# Side-chain replacements in a nanobody designed against a nucleotidyltransferase domain protein

The target was a polymerase beta nucleotidyltransferase domain-containing protein from the FCB group.

Target sequence, possibly a single domain: MALCIEDNHLEAVQRILNLHFEGMEVWAHGSRVTGVDLTPETELELVAISERPLSFEVMTAVEKAFVDSGLPFRVDIMDWAKLPESLQKQIKKEHVVVQAAAEQ

Starting nanobody (VHH) binder, numbered sequentially rather than by an antibody scheme: EVQLVESGGGVVQPGGSLRLSCAASGFTFKHHVMSWVRQAPGKGPEWVSSISLRGRYTMYADSVKGRFTISRDNSKNTLYLQMNSLRPEDTALYYCAKDLGPDSEFTRSSQGTLVTVSS

All structures and binding effects described here were computed, and however plausible, none was measured.

## 1. Ile51Phe and Leu53Trp

Replacing binder Ile51 with Phe and Leu53 with Trp gave a predicted loss against the starting design, which remained the parent. Leu53 had rested against target Glu63 and Val67, whereas Ile51 only grazed target Phe56. The variant could not be placed reliably on the target. The larger rings may have crowded the fit against this helix, but their effects were not separated.

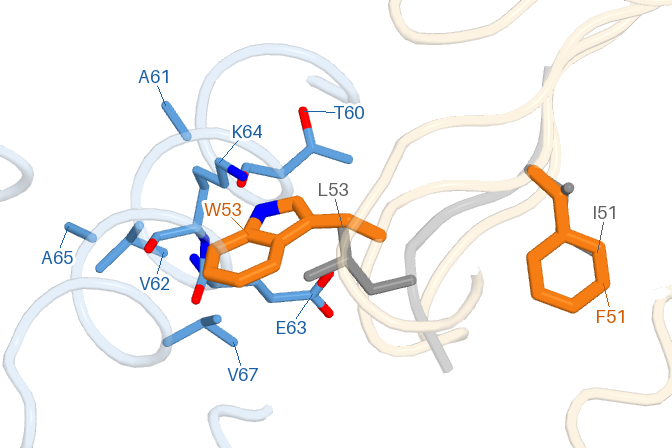
Leu53Trp and Ile51Phe laid onto the parent's pose near target Thr60, Glu63, Lys64 and Val67, with old side chains gray, new ones orange and target residues blue. Only one of the repeated predictions is pictured each time, with dashes for its possible hydrogen bonds; a bond that most other predictions lack is treated as absent in the text.

## 2. Val33Ser and Tyr57Gln

The binder carrying Val33Ser and Tyr57Gln was inferior by the score. In the parent, Val33 lay against target Thr60, while Tyr57 contacted target Phe56 and Met59 and hydrogen-bonded to the backbone of target Ile77. No dependable complex emerged for the variant. Both replacements removed nonpolar surface, a plausible shared cause.

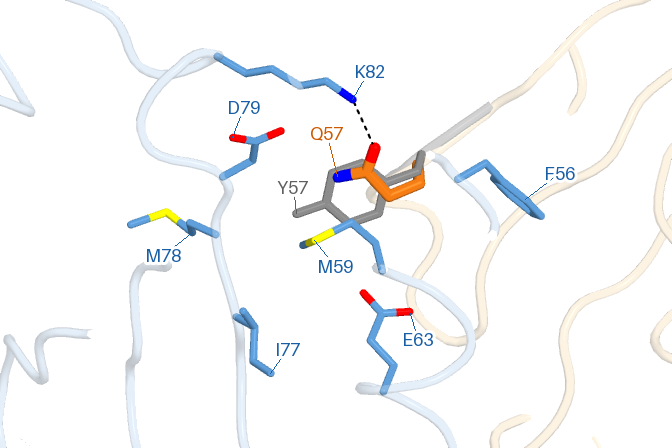
Tyr57Gln beside target Phe56, Met59, Glu63 and Ile77.

## 3. Ser52Thr

Ser52Thr in the binder was predicted to be harmful. The serine had made only glancing contact with target Phe56, Thr60 and Glu63, and with threonine the binding arrangement became uncertain. Since threonine adds just a methyl group, the result suggested that there was little spare room here.

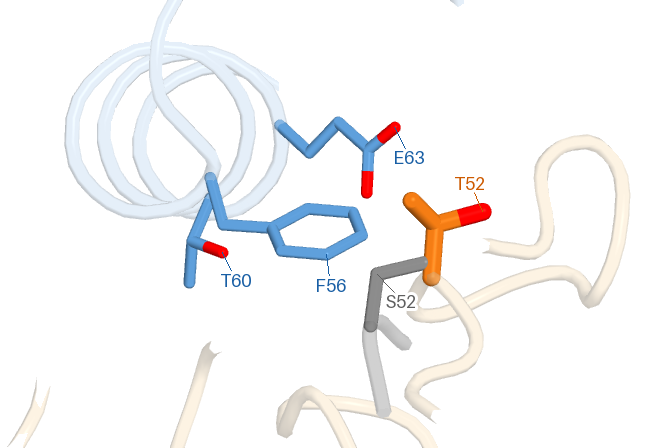
Ser52Thr with target Phe56, Thr60 and Glu63.

## 4. Lys30Arg

With Lys30Arg in the binder, the modelled interface improved, and this variant became the parent. Neither lysine nor arginine made a persistent contact with the target, and both are positively charged. The contacts therefore did not explain the gain.

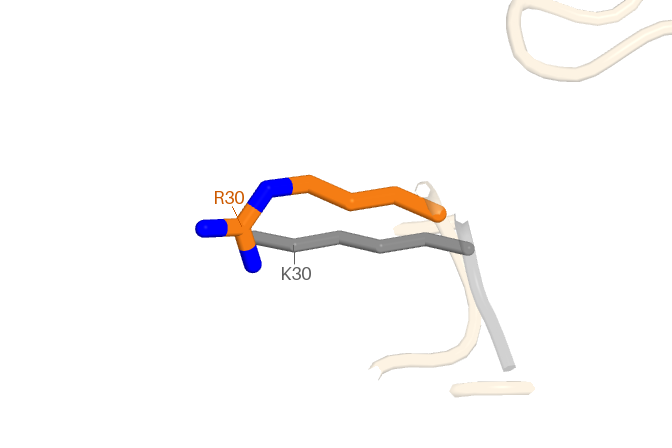
Lys30Arg, with no target residue near enough to be drawn.

## 5. Ser50Gly

The binder replacement Ser50Gly produced a predicted loss. Serine had sat against the ring of target Phe56, which glycine scarcely reached. Elsewhere, binder Ser52 gained a hydrogen bond to target Glu63 and binder Leu53 gained contact with target Val67, while binder Arg56 lost contact with target Met78. The additions apparently did not compensate, suggesting that even a small side chain provided useful cover for the target's aromatic ring.

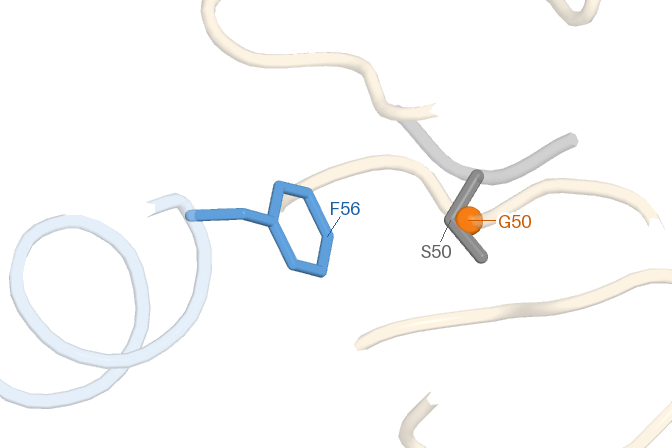
Ser50Gly next to target Phe56.

## 6. Ile51Leu and Tyr57Trp

Together, binder Ile51Leu and Tyr57Trp were predicted to be very harmful. In the parent, Tyr57 lay against target Phe56 and Met59 and hydrogen-bonded to the backbone of target Ile77 and Asp79, while Ile51 hardly met the target. The variant had no trustworthy placement. Tryptophan is aromatic but larger than tyrosine and lacks its hydroxyl, so it may have been unable to bridge the target's helix and strand. A contribution from Ile51Leu could not be excluded.

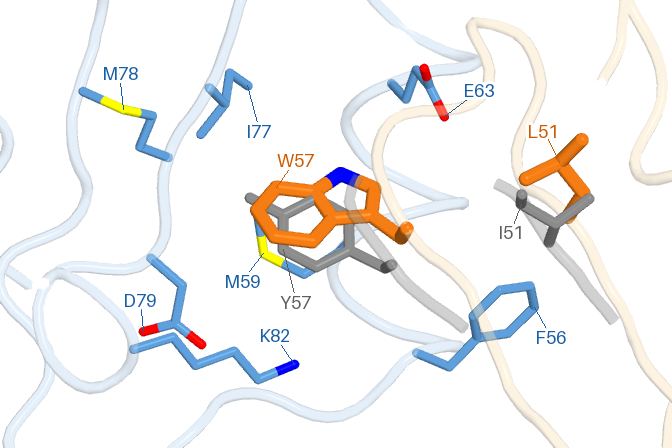
Tyr57Trp and Ile51Leu near target Phe56, Met59, Ile77 and Asp79.

## 7. Val33Asn

When binder Val33 alone was replaced by Asn, the modelled interface deteriorated. Valine had contacted target Phe56 and Thr60, whereas the asparagine variant found no well-defined position on the target. The two side chains are broadly similar in size, so a polar amide was probably a poor partner for the phenyl ring and threonine methyl group.

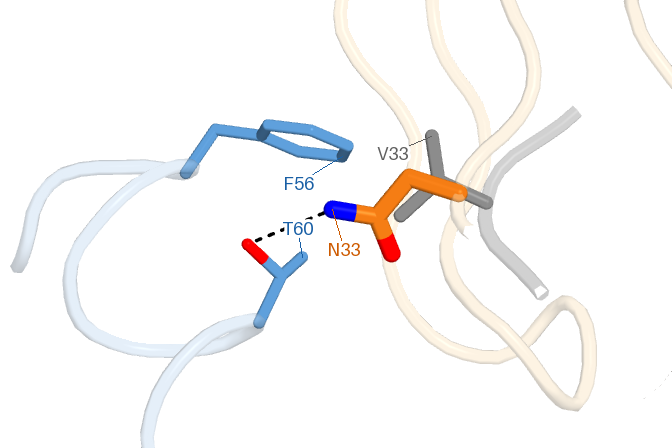
Val33Asn beside target Phe56 and Thr60.

## 8. Leu53Tyr and Thr58Ile

Combining Leu53Tyr with Thr58Ile left the binder far inferior by the score. Leu53 had engaged target Glu63 through both packing and a hydrogen bond from its own backbone, while Thr58 merely brushed target Phe56. The new contacts could not be assigned with confidence. As in step 1, an aromatic ring at binder position 53 may have been too bulky, although a second replacement again obscured the cause.

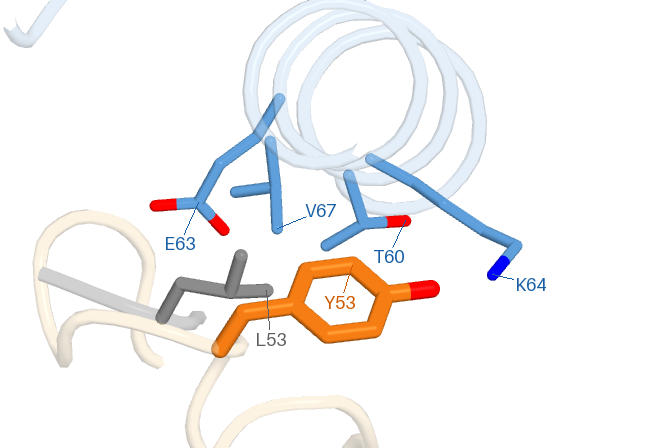
Leu53Tyr with target Thr60, Glu63, Lys64 and Val67.

## 9. Ser52Gly

Binder Ser52Gly yielded a predicted gain and was carried forward alongside Arg30. Like serine, glycine only skimmed target Phe56, Thr60 and Glu63, and the differences appeared at other positions. Binder Leu53 gained contact with target Val67 and binder Tyr57 with target Glu63, although binder Arg56 lost contact with target Met78. Taken with step 3, this suggested that removing the side chain, or freeing the backbone, let neighboring residues settle against the target helix.

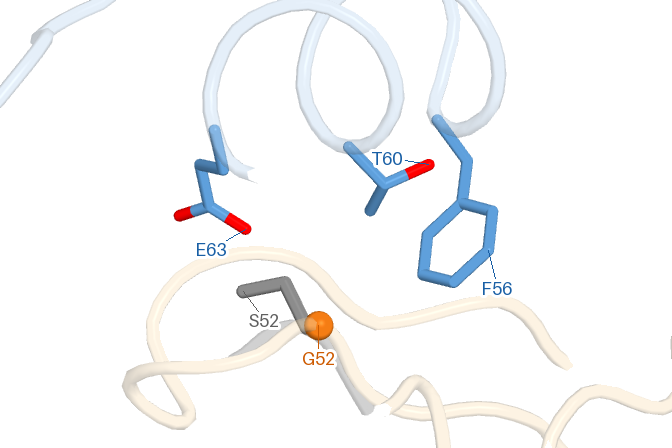
Ser52Gly near target Phe56, Thr60 and Glu63.

## 10. Leu53Ile and Thr107Asp

After the binder received Leu53Ile and Thr107Asp, the modelled interface deteriorated sharply. Ile53 still touched target Glu63 but lacked leucine's backbone hydrogen bond to it and its contact with target Val67. The backbone of binder His31 also lost its hydrogen bond to target Lys64. Binder position 107 had no lasting target contact with either side chain. The pattern pointed toward isoleucine, which branches closer to the backbone than leucine, but an indirect effect of the added charge remained possible.

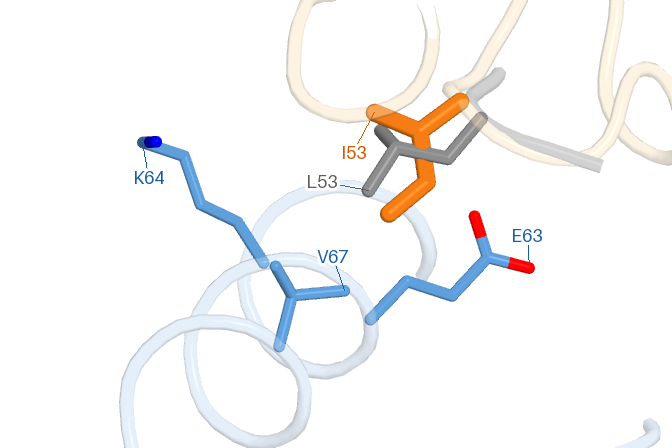
Leu53Ile beside target Glu63, Lys64 and Val67.

## 11. His31Ile and Arg56Phe

The binder pair His31Ile and Arg56Phe brought a large predicted loss. His31 had leaned on target Val67 and hydrogen-bonded through its backbone to target Lys64, and Arg56 had formed a salt bridge with target Asp76. No reliable bound structure was obtained. Phenylalanine cannot pair with a carboxylate as arginine does, which may account for part of the loss.

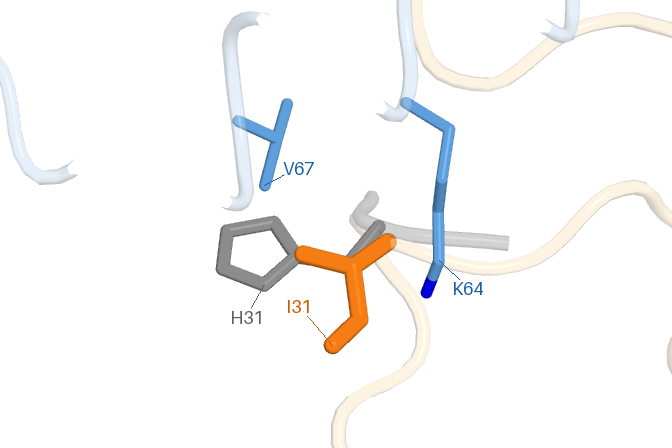
His31Ile with target Lys64 and Val67.

## 12. Val33Ala and Met59Ile

Introduced together, binder Val33Ala and Met59Ile were predicted to be strongly harmful. Both positions kept contact with target Phe56, but Ala33 no longer reached target Thr60, and Ile59 no longer reached target Glu57. Packing against target Asp76 passed from binder Arg54 to binder Arg56, and binder Asp103 came close to the similarly charged target Glu57. Thinner coverage of the helix and charge repulsion were both plausible causes.

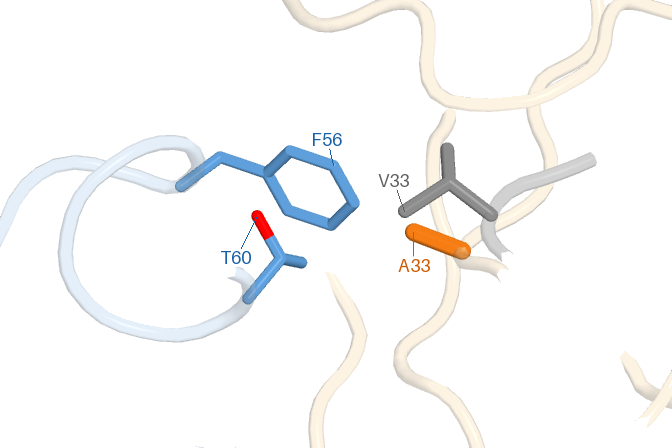
Val33Ala near target Phe56 and Thr60.

## 13. Arg54Val

Arg54Val made the binder inferior to its parent by the score. Arginine had formed a salt bridge with target Glu43 and lain against target Asp76, although it was also near the positive charge of target Arg74. Valine made only marginal contact with target Glu63, while binder Leu53 gained contact with target Lys64. Reaching the acidic residues seemed to be worth more than relieving the repulsion.

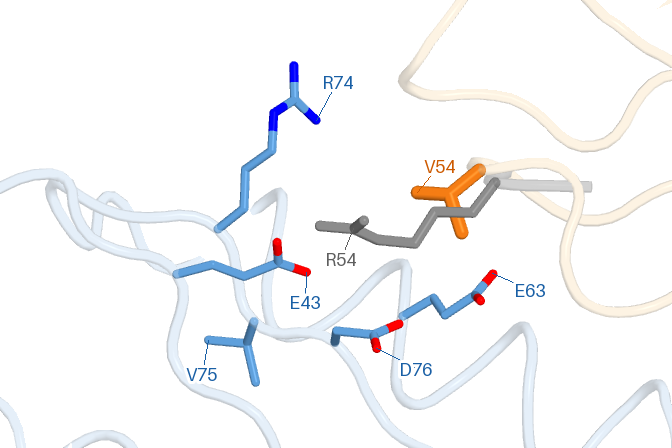
Arg54Val with target Glu43, Glu63, Arg74 and Asp76.

## 14. Gly52Leu

Replacing binder Gly52 with Leu caused a large predicted loss. Glycine had been in faint contact with target Phe56, Thr60 and Glu63, and the leucine variant could not be positioned with any certainty. Glycine had outranked serine, which had outranked threonine, so this result reinforced the inference that the position tolerated very little bulk.

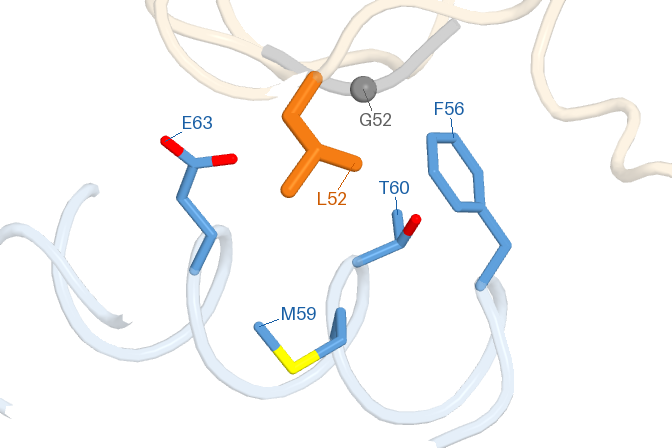
Gly52Leu beside target Phe56, Met59, Thr60 and Glu63.

## 15. His31Trp and Arg56Tyr

With binder His31Trp and Arg56Tyr, the modelled interface deteriorated greatly. The parent used His31 to engage target Lys64 and Val67, and Arg56 to pair with target Asp76. The variant's binding geometry was unresolved. As in step 11, a neutral ring had displaced a salt-bridging arginine, but neither step distinguished that change from the one at binder position 31.

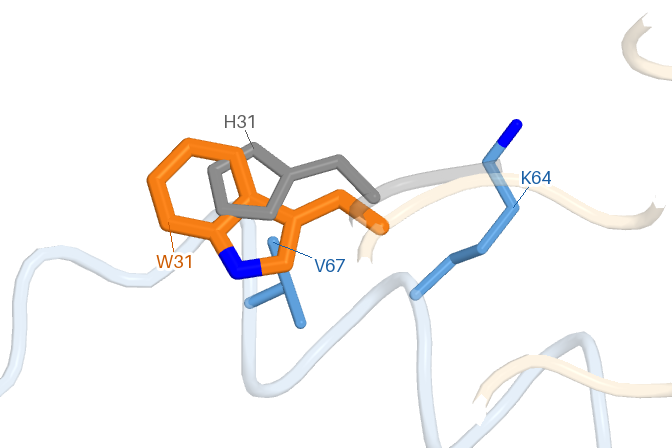
His31Trp near target Lys64 and Val67.

## 16. Arg54Lys

Binder Arg54Lys was predicted to be harmful. Lysine kept the salt bridge to target Glu43, formed another with target Asp76 and hydrogen-bonded to the backbone of target Val75. It also avoided arginine's close approach to target Arg74. These contacts looked favorable and did not readily explain the result. Like valine, however, lysine lacked the packing against target Asp76, so arginine's broad, flat guanidinium group may have offered something beyond charge.

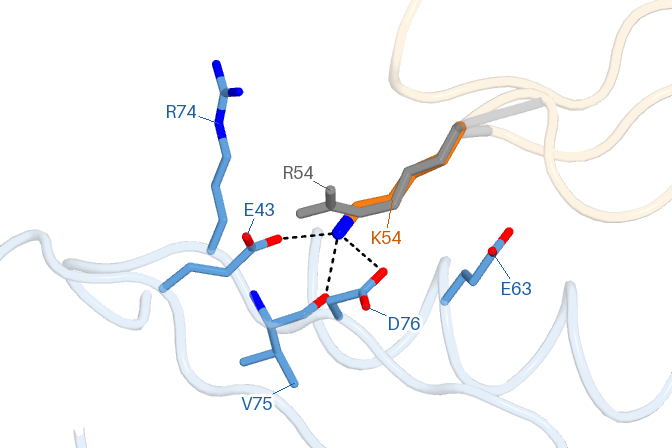
Arg54Lys with target Glu43, Arg74, Val75 and Asp76.

## 17. His31Asp and Val33Ile

The binder carrying His31Asp and Val33Ile was superior by the score and became the parent. Asp31 kept contact with target Val67, lost the backbone hydrogen bond to target Lys64 and formed a salt bridge with target Arg74. Ile33 stayed against target Thr60 but no longer contacted target Phe56. Nearby, binder Arg30 came to rest against target Arg74, and binder Arg54 gained a hydrogen bond to the backbone of target Val75, while binder Leu53 lost contact with target Val67.

An acidic partner plausibly suited target Arg74, which also had positively charged binder side chains close by. Neither replacement was tested alone, however, so the gain belonged to the pair.

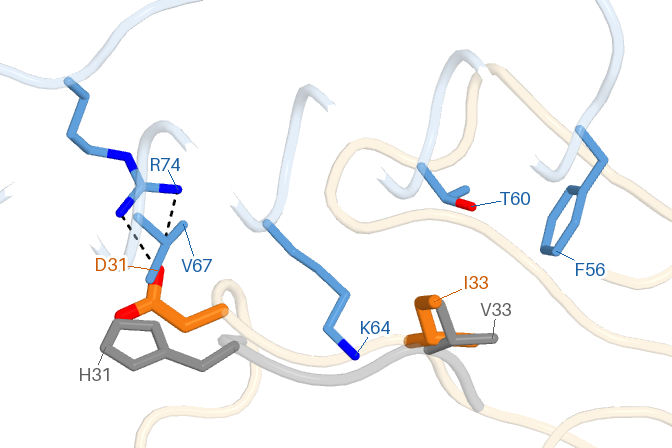
His31Asp and Val33Ile with target Phe56, Thr60, Lys64, Val67 and Arg74.

## 18. Met59Ile

On its own, binder Met59Ile was predicted to be harmless, ranking about level with the parent, and it was not retained. Isoleucine preserved methionine's contact with target Phe56 and gave up that with target Glu57, which thus appeared dispensable. This made Val33Ala the likelier source of the loss in step 12, although the two steps had different parents.

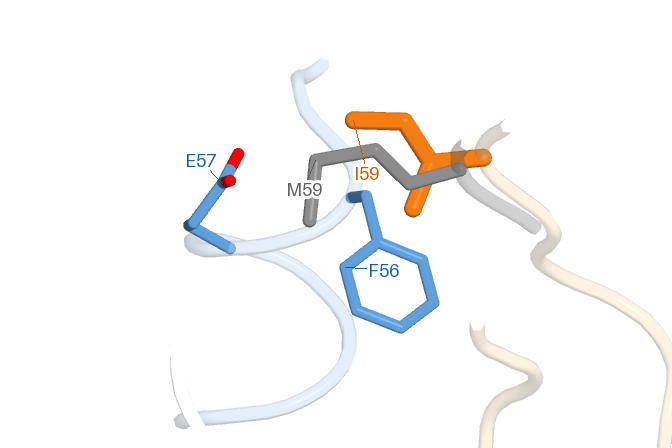
Met59Ile in the binder beside target Phe56 and Glu57.

## Final design and target preferences

The best design came from step 17 and carried Lys30Arg, His31Asp, Val33Ile and Ser52Gly. It was far superior to the starting design by the score, and its interface was predicted with confidence.

Final sequence: EVQLVESGGGVVQPGGSLRLSCAASGFTFRDHIMSWVRQAPGKGPEWVSSIGLRGRYTMYADSVKGRFTISRDNSKNTLYLQMNSLRPEDTALYYCAKDLGPDSEFTRSSQGTLVTVSS

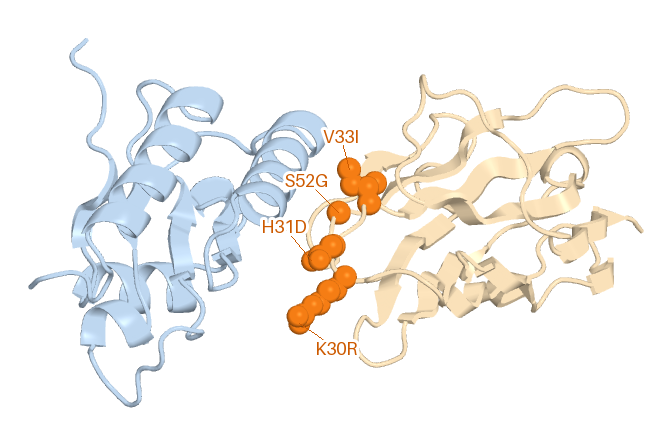
The whole final complex, with the target pale blue, the binder pale orange and side chains that differ from the start shown as orange spheres.

Along the target helix from Phe56 to Val67, the predictions favored a close, largely nonpolar fit. This meant valine or isoleucine at binder position 33 against target Thr60, and leucine at position 53 with its backbone bonded to target Glu63. Binder Ser50 and either methionine or isoleucine at position 59 covered target Phe56, while glycine at position 52 apparently left room for its neighbors. Binder Tyr57 supplied both a ring for the helix and a hydrogen bond to the adjacent target strand.

Beside the helix, the predictions favored complementary charges, with binder Arg54 and Arg56 facing the acidic patch of target Glu43 and Asp76, and binder Asp31 facing target Arg74. Arginine was also preferred to lysine at binder position 30, for unclear reasons.

Single replacements argued against bulk at binder position 52, a polar amide at 33, glycine at 50, and valine or lysine at 54. Paired replacements, with less certain attribution, also disfavored aromatic residues or isoleucine at 53, small side chains at 33, the exchange of Tyr57, and large hydrophobic residues at 31 together with aromatic ones at 56.